Mutations in a nanobody modelled against a tetratricopeptide repeat protein

The starting design is a 123-residue nanobody (VHH), modelled against the helices and adjoining loops of a tetratricopeptide repeat protein from Synechococcales. Every structure and every statement about binding here comes from computation, not from experiment.

Target sequence, possibly one domain of the protein: MSRDDCLREVTLDRLEEQIAVCDKVVAAYPDDPGPRNERYLLHSLAGNDEQACEDLREALRLAERLPEDELDAQLRSDLEVRRELCAEGPLTSPPTPPAPSP

Starting nanobody sequence: QVQLQESGGGLVQAGSSLRLACAATGSVSRINSTGWYRQAPGKQRGMVAIILSEGTTAYADSVKGRFTISRDNAKNTVYLQMNSLKPEDTATYYCHANTGPTAMSRDEKYNYWGQGTQVTVSS

In silico complex, binder last:
Amino acid sequence: MSRDDCLREVTLDRLEEQIAVCDKVVAAYPDDPGPRNERYLLHSLAGNDEQACEDLREALRLAERLPEDELDAQLRSDLEVRRELCAEGPLTSPPTPPAPSP
Amino acid sequence: QVQLQESGGGLVQAGSSLRLACAATGSVSRINSTGWYRQAPGKQRGMVAIILSEGTTAYADSVKGRFTISRDNAKNTVYLQMNSLKPEDTATYYCHANTGPTAMSRDEKYNYWGQGTQVTVSS
């Protein structure tokens, strides 16, 4: 299982399959914030808001424990921007479908 | 507050191309994702393509390889280039934007829709 397998193939129709691949990557690299940040993206696209924000919070926690020079600068920047997004309260409603035409 | 305006729809023959545009105004810096949905008569509305603020794109299987989503940040406009159009692509196409913590955040306050533009592909 390669560290880069989380986002190998992303289609809107098969997000659950790619999430299952990424579950194995996260399990193989449990201390790496990268796979968690990538699974956030997959859950985010799938409408799995609680799981997405759980992964983001864990990615932030893991990143805080790494030396500054071991964390990719782009990943660090992404996590800082994203930290406040999931802190705004519970994501409790299902996704609203696109507005119907009359 | 975000406003979305679609353009570029029309009636074309199978095999033709069209380019849809979705111009965003208002609090555009808050947009986390922009995407296109479509709904044909008698069908459920479905996602076609999405682009995230950091540039990640994703497509439905039925359009992958034929449609390309892109963004012009200077114009705050997202495009859907539709090539090799088929009659089954006939639908009303809607632009959608999400300003929430995820690309598909569920709260209605994060979700913005355009009015839709018709694409009709004749055989």
């Amino acid at each position: 299982m390669s560290r880069d397998d989380c986002l190998r193939e992303v289609t809107l129709d098969r997000l659950e399959e790619q999430i299952a691949v990424c579950d194995k990557v996260v399990a193989a690299y449990p201390d790496d914030p990268g796979p968690r940040n990538e699974r956030y993206l997959l859950h985010s696209l799938a409408g799995n808001d609680e799981q997405a924000c759980e992964d983001l919070r864990e990615a932030l926690r893991l990143a805080e424990r790494l030396p500054e020079d071991e964390l990719d600068a782009q990943l660090r920047s992404d996590l800082e921007v994203r930290r406040e997004l999931c802190a705004e309260g519970p994501l409790t409603s299902p996704p609203t479908p696109p507005a119907p035409s009359p | 507050q975000v406003q979305l305006q679609e353009s570029g729809g029309g009636l074309v023959q199978a095999g033709s191309s069209l380019r849809l545009a979705c111009a965003a105004t208002g609090s555009v810096s808050r947009i986390n994702s922009t995407g296109w949905y479509r709904q044909a008569p008698g069908k459920q509305r479905g996602m076609v393509a999405i682009i995230l603020s950091e540039g990640t794109t994703a497509y439905a299987d039925s359009v992958k390889g034929r449609f390309t989503i892109s963004r012009d940040n200077a114009k705050n406009t997202v495009y859907l280039q539709m090539n090799s159009l088929k009659p089954e692509d006939t639908a009303t196409y809607y632009c959608h934007a999400n300003t929430g913590p995820t690309a598909m955040s569920r709260d209605e306050k994060y979700n913005y829709w355009g009015q839709g533009t018709q694409v009709t592909v004749s055989s």

Numbering runs sequentially along each chain, without an antibody scheme. The binder's CDR3 lies against the target's helices. Its P101 contacts target Y40, L85 and C86, while T102 packs against target Y40 and S44 and hydrogen-bonds to D49. Binder A103 and M104 make backbone hydrogen bonds to target S44 and rest on L45, and binder R106 forms a salt bridge with target D49.

In CDR2, I50 touches target L45 and E54 pairs with target R82. Binder M47, A58 and Y59 gather around target L12, and framework D61 forms a salt bridge with target R14, though it also lies near the like-charged D13.

Each variant mutates the reference, meaning the best design so far, and is compared with it. The starting design is the first reference.

Variant 1. T102Q, in CDR3, is predicted to diminish binding sharply. The threonine packs against target Y40 and S44 while hydrogen-bonding to D49, but with glutamine the complex cannot be modelled reliably. Glutamine can also donate hydrogen bonds, so its longer reach may be what does not suit the site.

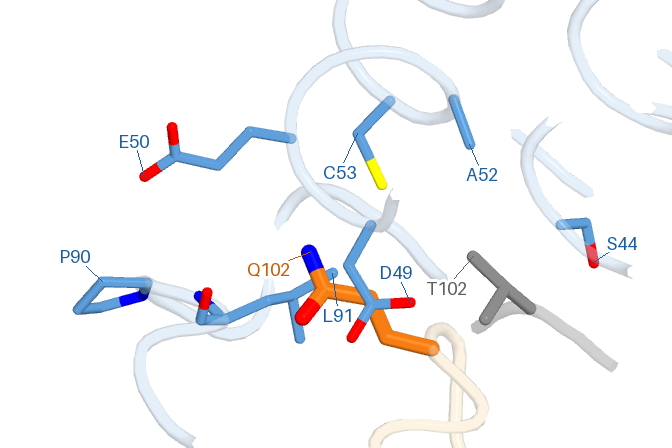
T102Q laid onto the earlier pose near target S44, D49 and C53, with the old side chain in gray, the new one in orange and target residues in blue. Only one of the repeated predictions is pictured each time, with dashes for its possible hydrogen bonds; the text follows the consensus of the predictions, so the two can differ.

Variant 2. T102Y is computed to be strongly unfavorable. No dependable pose remains from which to read new contacts. Tyrosine retains a hydroxyl but carries it at the end of a large ring, which probably prevents it from reproducing the threonine's close approach to target D49.

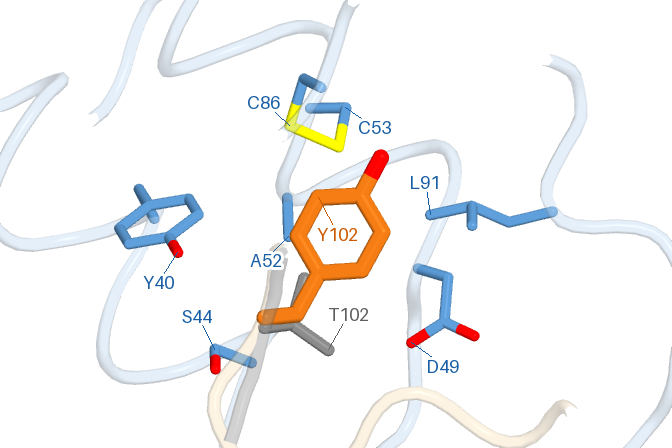
T102Y laid onto the earlier pose, with target Y40, S44, D49 and C86.

Variant 3. With T102L, the modelled interface deteriorates severely, and the placement of the binder is again uncertain. Leucine offers more hydrophobic surface than threonine, but it needs more room and its side chain cannot hydrogen-bond to target D49.

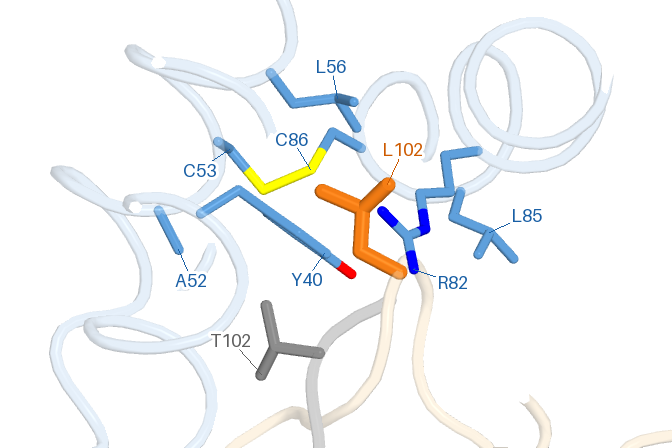
T102L laid onto the earlier pose, with target Y40, C53, L85 and C86.

Variant 4. T102L combined with R106N, also in CDR3, is far inferior by the score. The asparagine gives up the positive charge that pairs with target D49, as well as the long chain that packs against target P94 and P95. The model finds no trustworthy pose, but T102L alone has that effect, so the role of R106N is unresolved.

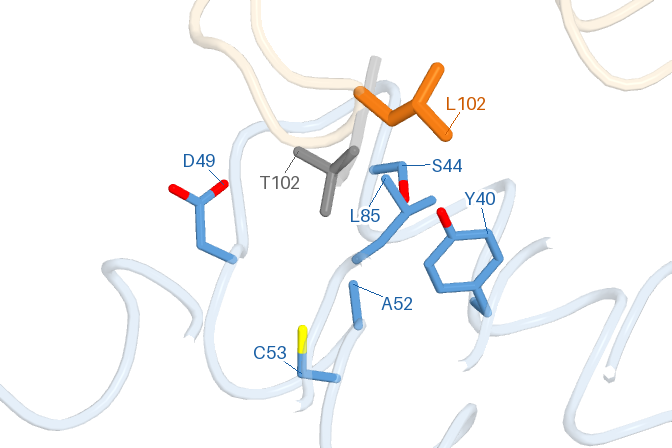
The T102L mutation of this variant, with target Y40, S44, D49 and L85.

Variant 5. The CDR3 pair T102I and S105A is predicted to be highly damaging. Isoleucine keeps the branched shape of threonine without its hydroxyl, and alanine replaces a serine that only grazes target D49. The pose is unreliable. The other substitutions at binder position 102 make T102I the likelier cause, although neither mutation is tested alone.

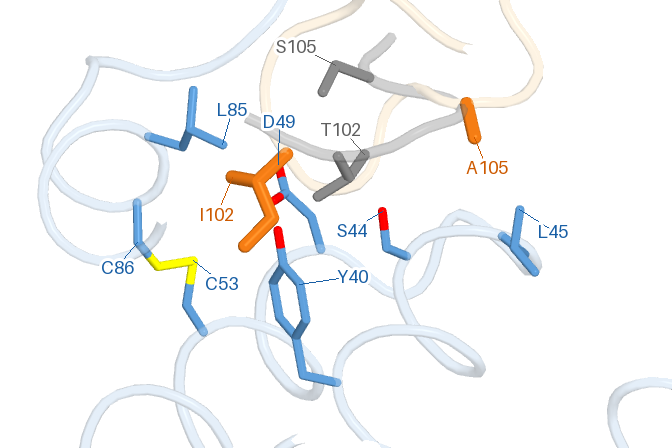
T102I and S105A, with target Y40, S44, L45 and D49.

Variant 6. E54D in CDR2, together with T102F, is computed to be very unfavorable. Aspartate shortens the side chain that reaches target R82, and phenylalanine puts a nonpolar ring in place of the threonine. Without a credible pose, the two effects cannot be separated. Every replacement of T102 so far is larger and lacks a hydroxyl near the backbone, which suggests that size, hydrogen-bond geometry or both matter here.

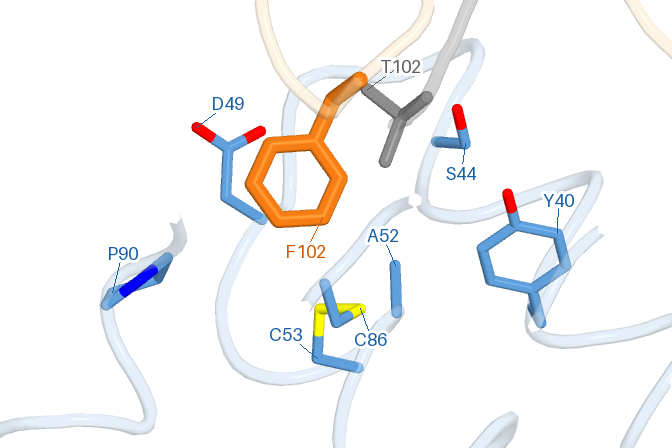
The T102F mutation of this variant, with target Y40, S44, D49 and C86.

Variant 7. S33A in CDR1 and S53F in CDR2 together are predicted to boost binding. Neither serine has a steady target contact, and A33 makes none either, but F53 packs against target R82. Binder L52, E54 and M104 gain packing on target L45, L41 and G47, respectively, while CDR3 loses some contacts with target S44 and G47. The ring plausibly adds buried surface, though the gain can be credited only to the pair. Both mutations enter the reference.

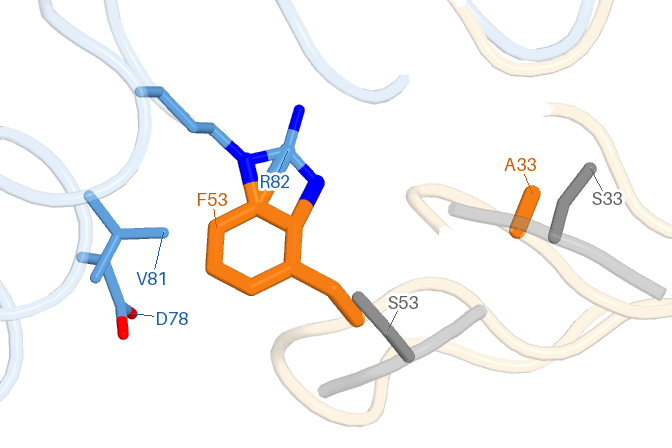
S53F and S33A, with target D78, V81 and R82.

Variant 8. F53I is predicted to be tolerated, with essentially no change in binding. The isoleucine packs against target V81 instead of R82. Binder D61 gains a hydrogen bond to target T11 and M104 recovers its backbone bond to target S44, while binder L52, E54 and P101 lose packing. The position appears to accept either an aromatic or an aliphatic hydrophobe. The reference keeps F53.

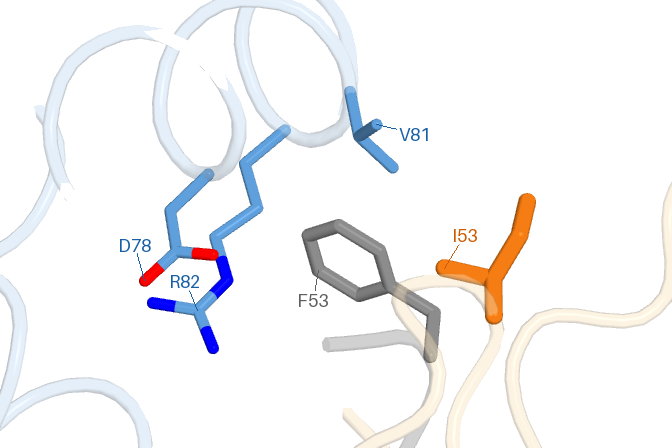
F53I, with target D78, V81 and R82.

Variant 9. A103P, in CDR3, makes the modelled interface deteriorate drastically. The alanine's backbone hydrogen-bonds to target S44, whereas the proline hardly reaches that residue. Packing by binder L52, E54 and M104 also disappears. Proline has no backbone NH and restricts the shape of the loop, and either property could explain the loss.

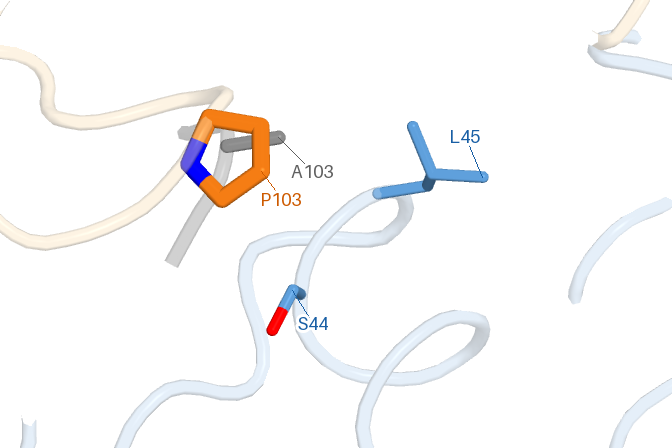
A103P, with target S44 and L45.

Variant 10. E54R is inferior by the score. In the reference, the glutamate packs against target L41; the arginine instead packs against target D78 and forms a salt bridge with it. That new pairing is evidently not enough. One possible cost is the positive charge brought near target R82, the glutamate's partner in the starting design.

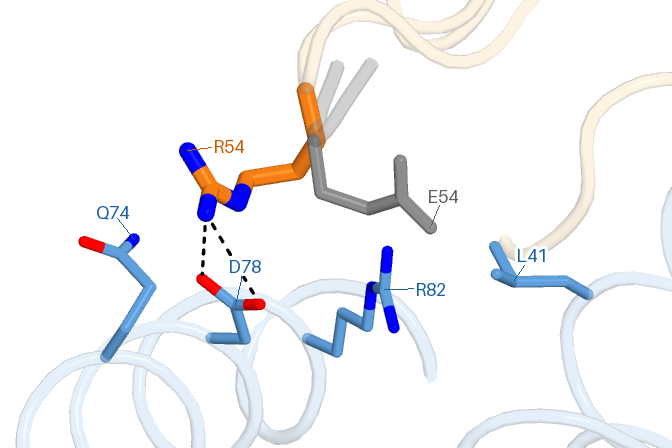
E54R, with target L41, D78 and R82.

Variant 11. S105I is computed to be about neutral. In place of the serine's marginal contact with target D49, the isoleucine packs against target L91, and binder P101 also comes to rest on that leucine. The added hydrophobic contact brings no net predicted benefit, so the reference keeps S105.

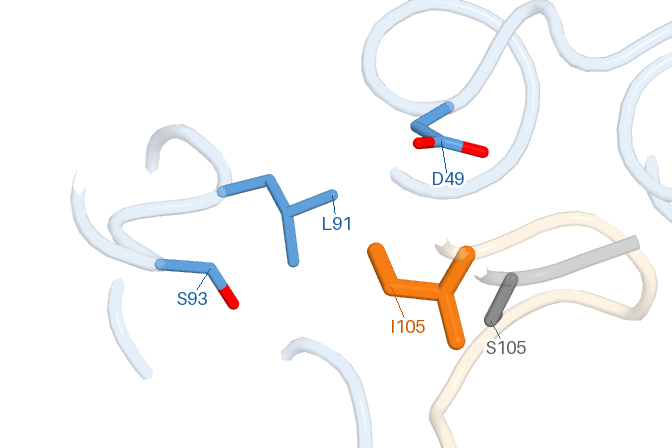
S105I, with target D49, L91 and S93.

Variant 12. M104L, in CDR3, is predicted to diminish binding. Methionine packs against target L45 and G47, but leucine retains only the G47 contact, and the binder shifts. A flexible, unbranched chain may follow this surface more easily than a shorter, branched one.

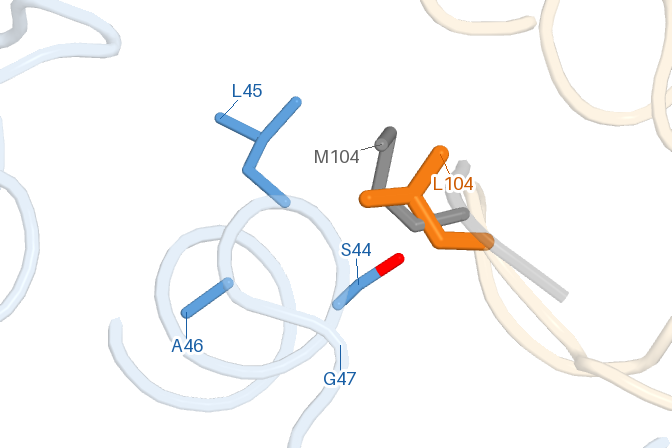
M104L, with target S44, L45, A46 and G47.

Variant 13. With T56Y, in CDR2, the modelled interface improves. The threonine only brushes target L7 and L41, whereas the tyrosine packs against L41, probably because its ring spans a gap that the smaller residue leaves open. The pose adjusts: binder I50 reaches target L12, F53 reaches target P95, and D61 hydrogen-bonds to target T11. Binder L52 and E54 lose packing on target L41, and K64 on target T11. This variant becomes the reference.

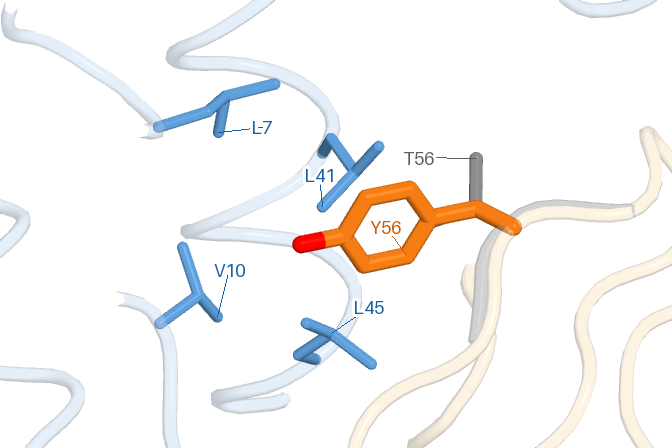
T56Y, with the old binder laid onto the new pose beside target L7, V10, L41 and L45.

Variant 14. I51Y, in CDR2, is computed to be unfavorable. Neither side chain has a steady contact with the target, yet binder F53 loses its packing on target P95 and R106 loses a hydrogen bond to the backbone of target A46. The effect is presumably indirect, perhaps because the larger ring disturbs the packing that supports CDR2.

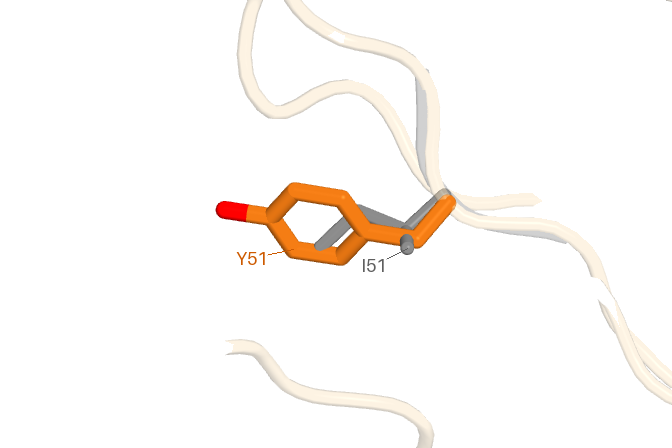
I51Y, with the old binder laid onto the new pose and no target residue near enough to draw.

Variant 15. M104L, now on the reference containing Y56, is again inferior by the score. This time leucine preserves both the backbone hydrogen bond to target S44 and the packing on L45, so the lost L45 contact in variant 12 is not a general explanation. The pose moves once more. Binder P101 and A103 gain packing on target C86 and S44, but N32, I50 and F53 lose it on target L85, L12 and P95, respectively. Both results suggest that methionine helps set how the whole binder sits.

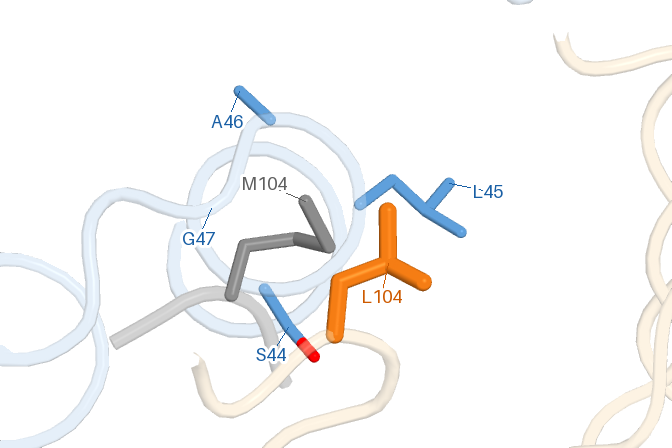
M104L in the Y56 background, with target S44, L45, A46 and G47.

Variant 16. V28T, in CDR1, is predicted to be advantageous. Neither valine nor threonine makes a steady target contact. However, nearby binder R30 now packs against target E88 and hydrogen-bonds to the backbone of G89, and binder Y110 also packs against E88. Exchanging a methyl group for a hydroxyl may favor a loop shape that presents R30, though the contacts do not show how. T28 is carried forward.

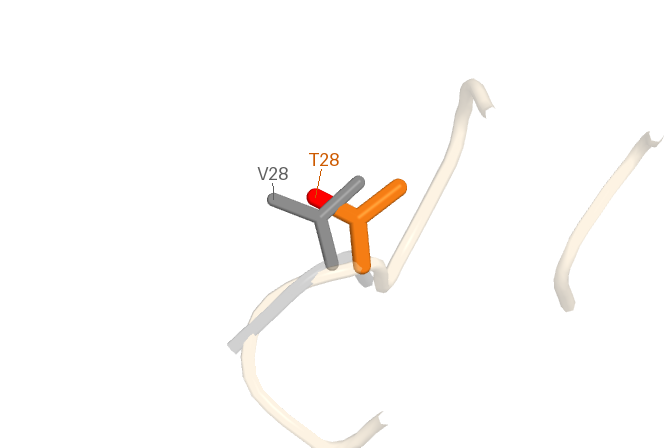
V28T, with no target residue near enough to draw.

Variant 17. S29W, in CDR1, is predicted to be damaging. The serine makes only glancing contact with target L91, while the tryptophan packs against target P95. The pose shifts, binder R30 loses its contacts with target E88 and G89, and N32 comes away from target L85. The bulky ring appears to gain its own contact at the expense of the rest of the loop.

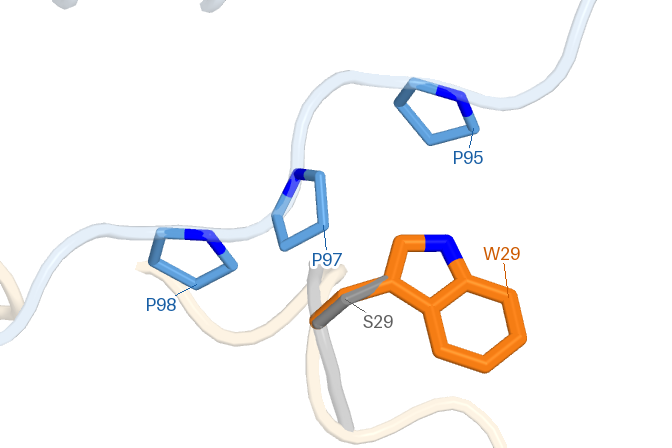
S29W, with the old binder laid onto the new pose beside target P95, P97 and P98.

Variant 18. S105R is computed to be strongly unfavorable. In this reference, the serine hydrogen-bonds to target D49. Arginine forms a salt bridge with D49, packs against target P90 and hydrogen-bonds to its backbone, but the binder moves. Its R30 loses target E88 and G89, and its F53 loses target L91. Since isoleucine is tolerated here in an earlier reference, arginine's length or charge is a likelier problem than the mere removal of serine.

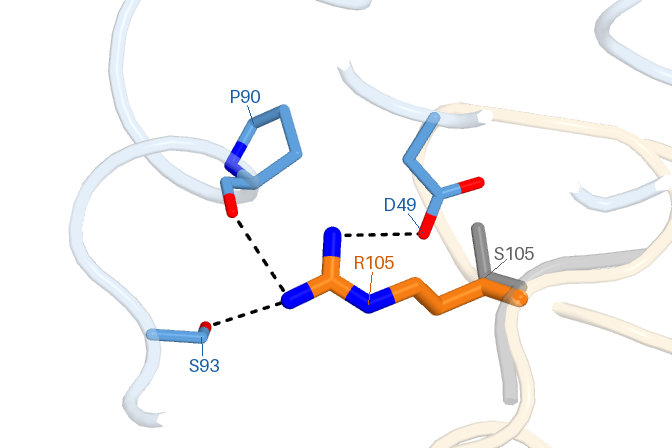
S105R, with the old binder laid onto the new pose beside target D49, P90 and S93.

The best design overall is variant 16, which carries V28T, S33A, S53F and T56Y. It is far superior to the starting design by the score, and its interface is modelled with confidence.

Final nanobody sequence: QVQLQESGGGLVQAGSSLRLACAATGSTSRINATGWYRQAPGKQRGMVAIILFEGYTAYADSVKGRFTISRDNAKNTVYLQMNSLKPEDTATYYCHANTGPTAMSRDEKYNYWGQGTQVTVSS

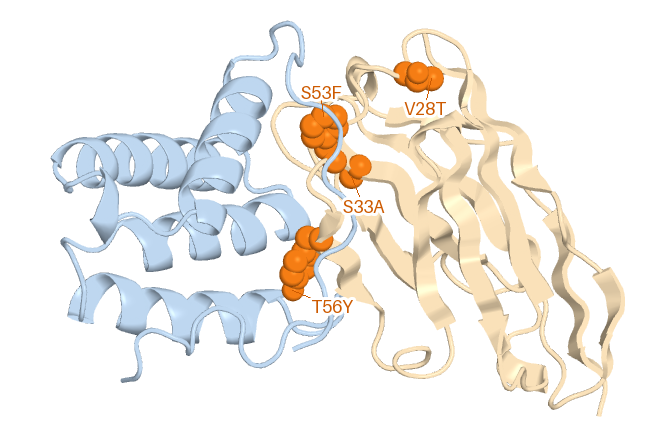
The final complex, with the target in pale blue, the binder in pale orange and the side chains that differ from the start as orange spheres.

For this target, the predictions favor a CDR3 that fits closely against target S44, L45 and D49. That means a small hydroxyl-bearing threonine at binder position 102, an alanine at 103 whose backbone bonds to target S44, and a flexible methionine at 104. Serine at 105 hydrogen-bonds to target D49, although isoleucine is tolerated in an earlier reference.

In CDR2, the predictions favor added hydrophobic surface. Tyrosine at 56 covers target L41, and phenylalanine at 53 ends up against target V81, L91, P94 and P95, with isoleucine comparable where tested. Glutamate at 54 suits target R82. In CDR1, threonine at 28 and serine at 29 go with a loop in which R30 reaches target E88 and G89. The final model also retains binder M47, I50, A58 and Y59 around target L12, and D61 against target T11 and R14, but these positions are untested.

The predictions argue against larger residues at binder position 102, proline at 103, leucine at 104, arginine at 54 or 105, and bulky rings at 29 or 51. A new salt bridge or packing contact is no assurance of better predicted binding, especially when it moves the binder away from contacts it already has.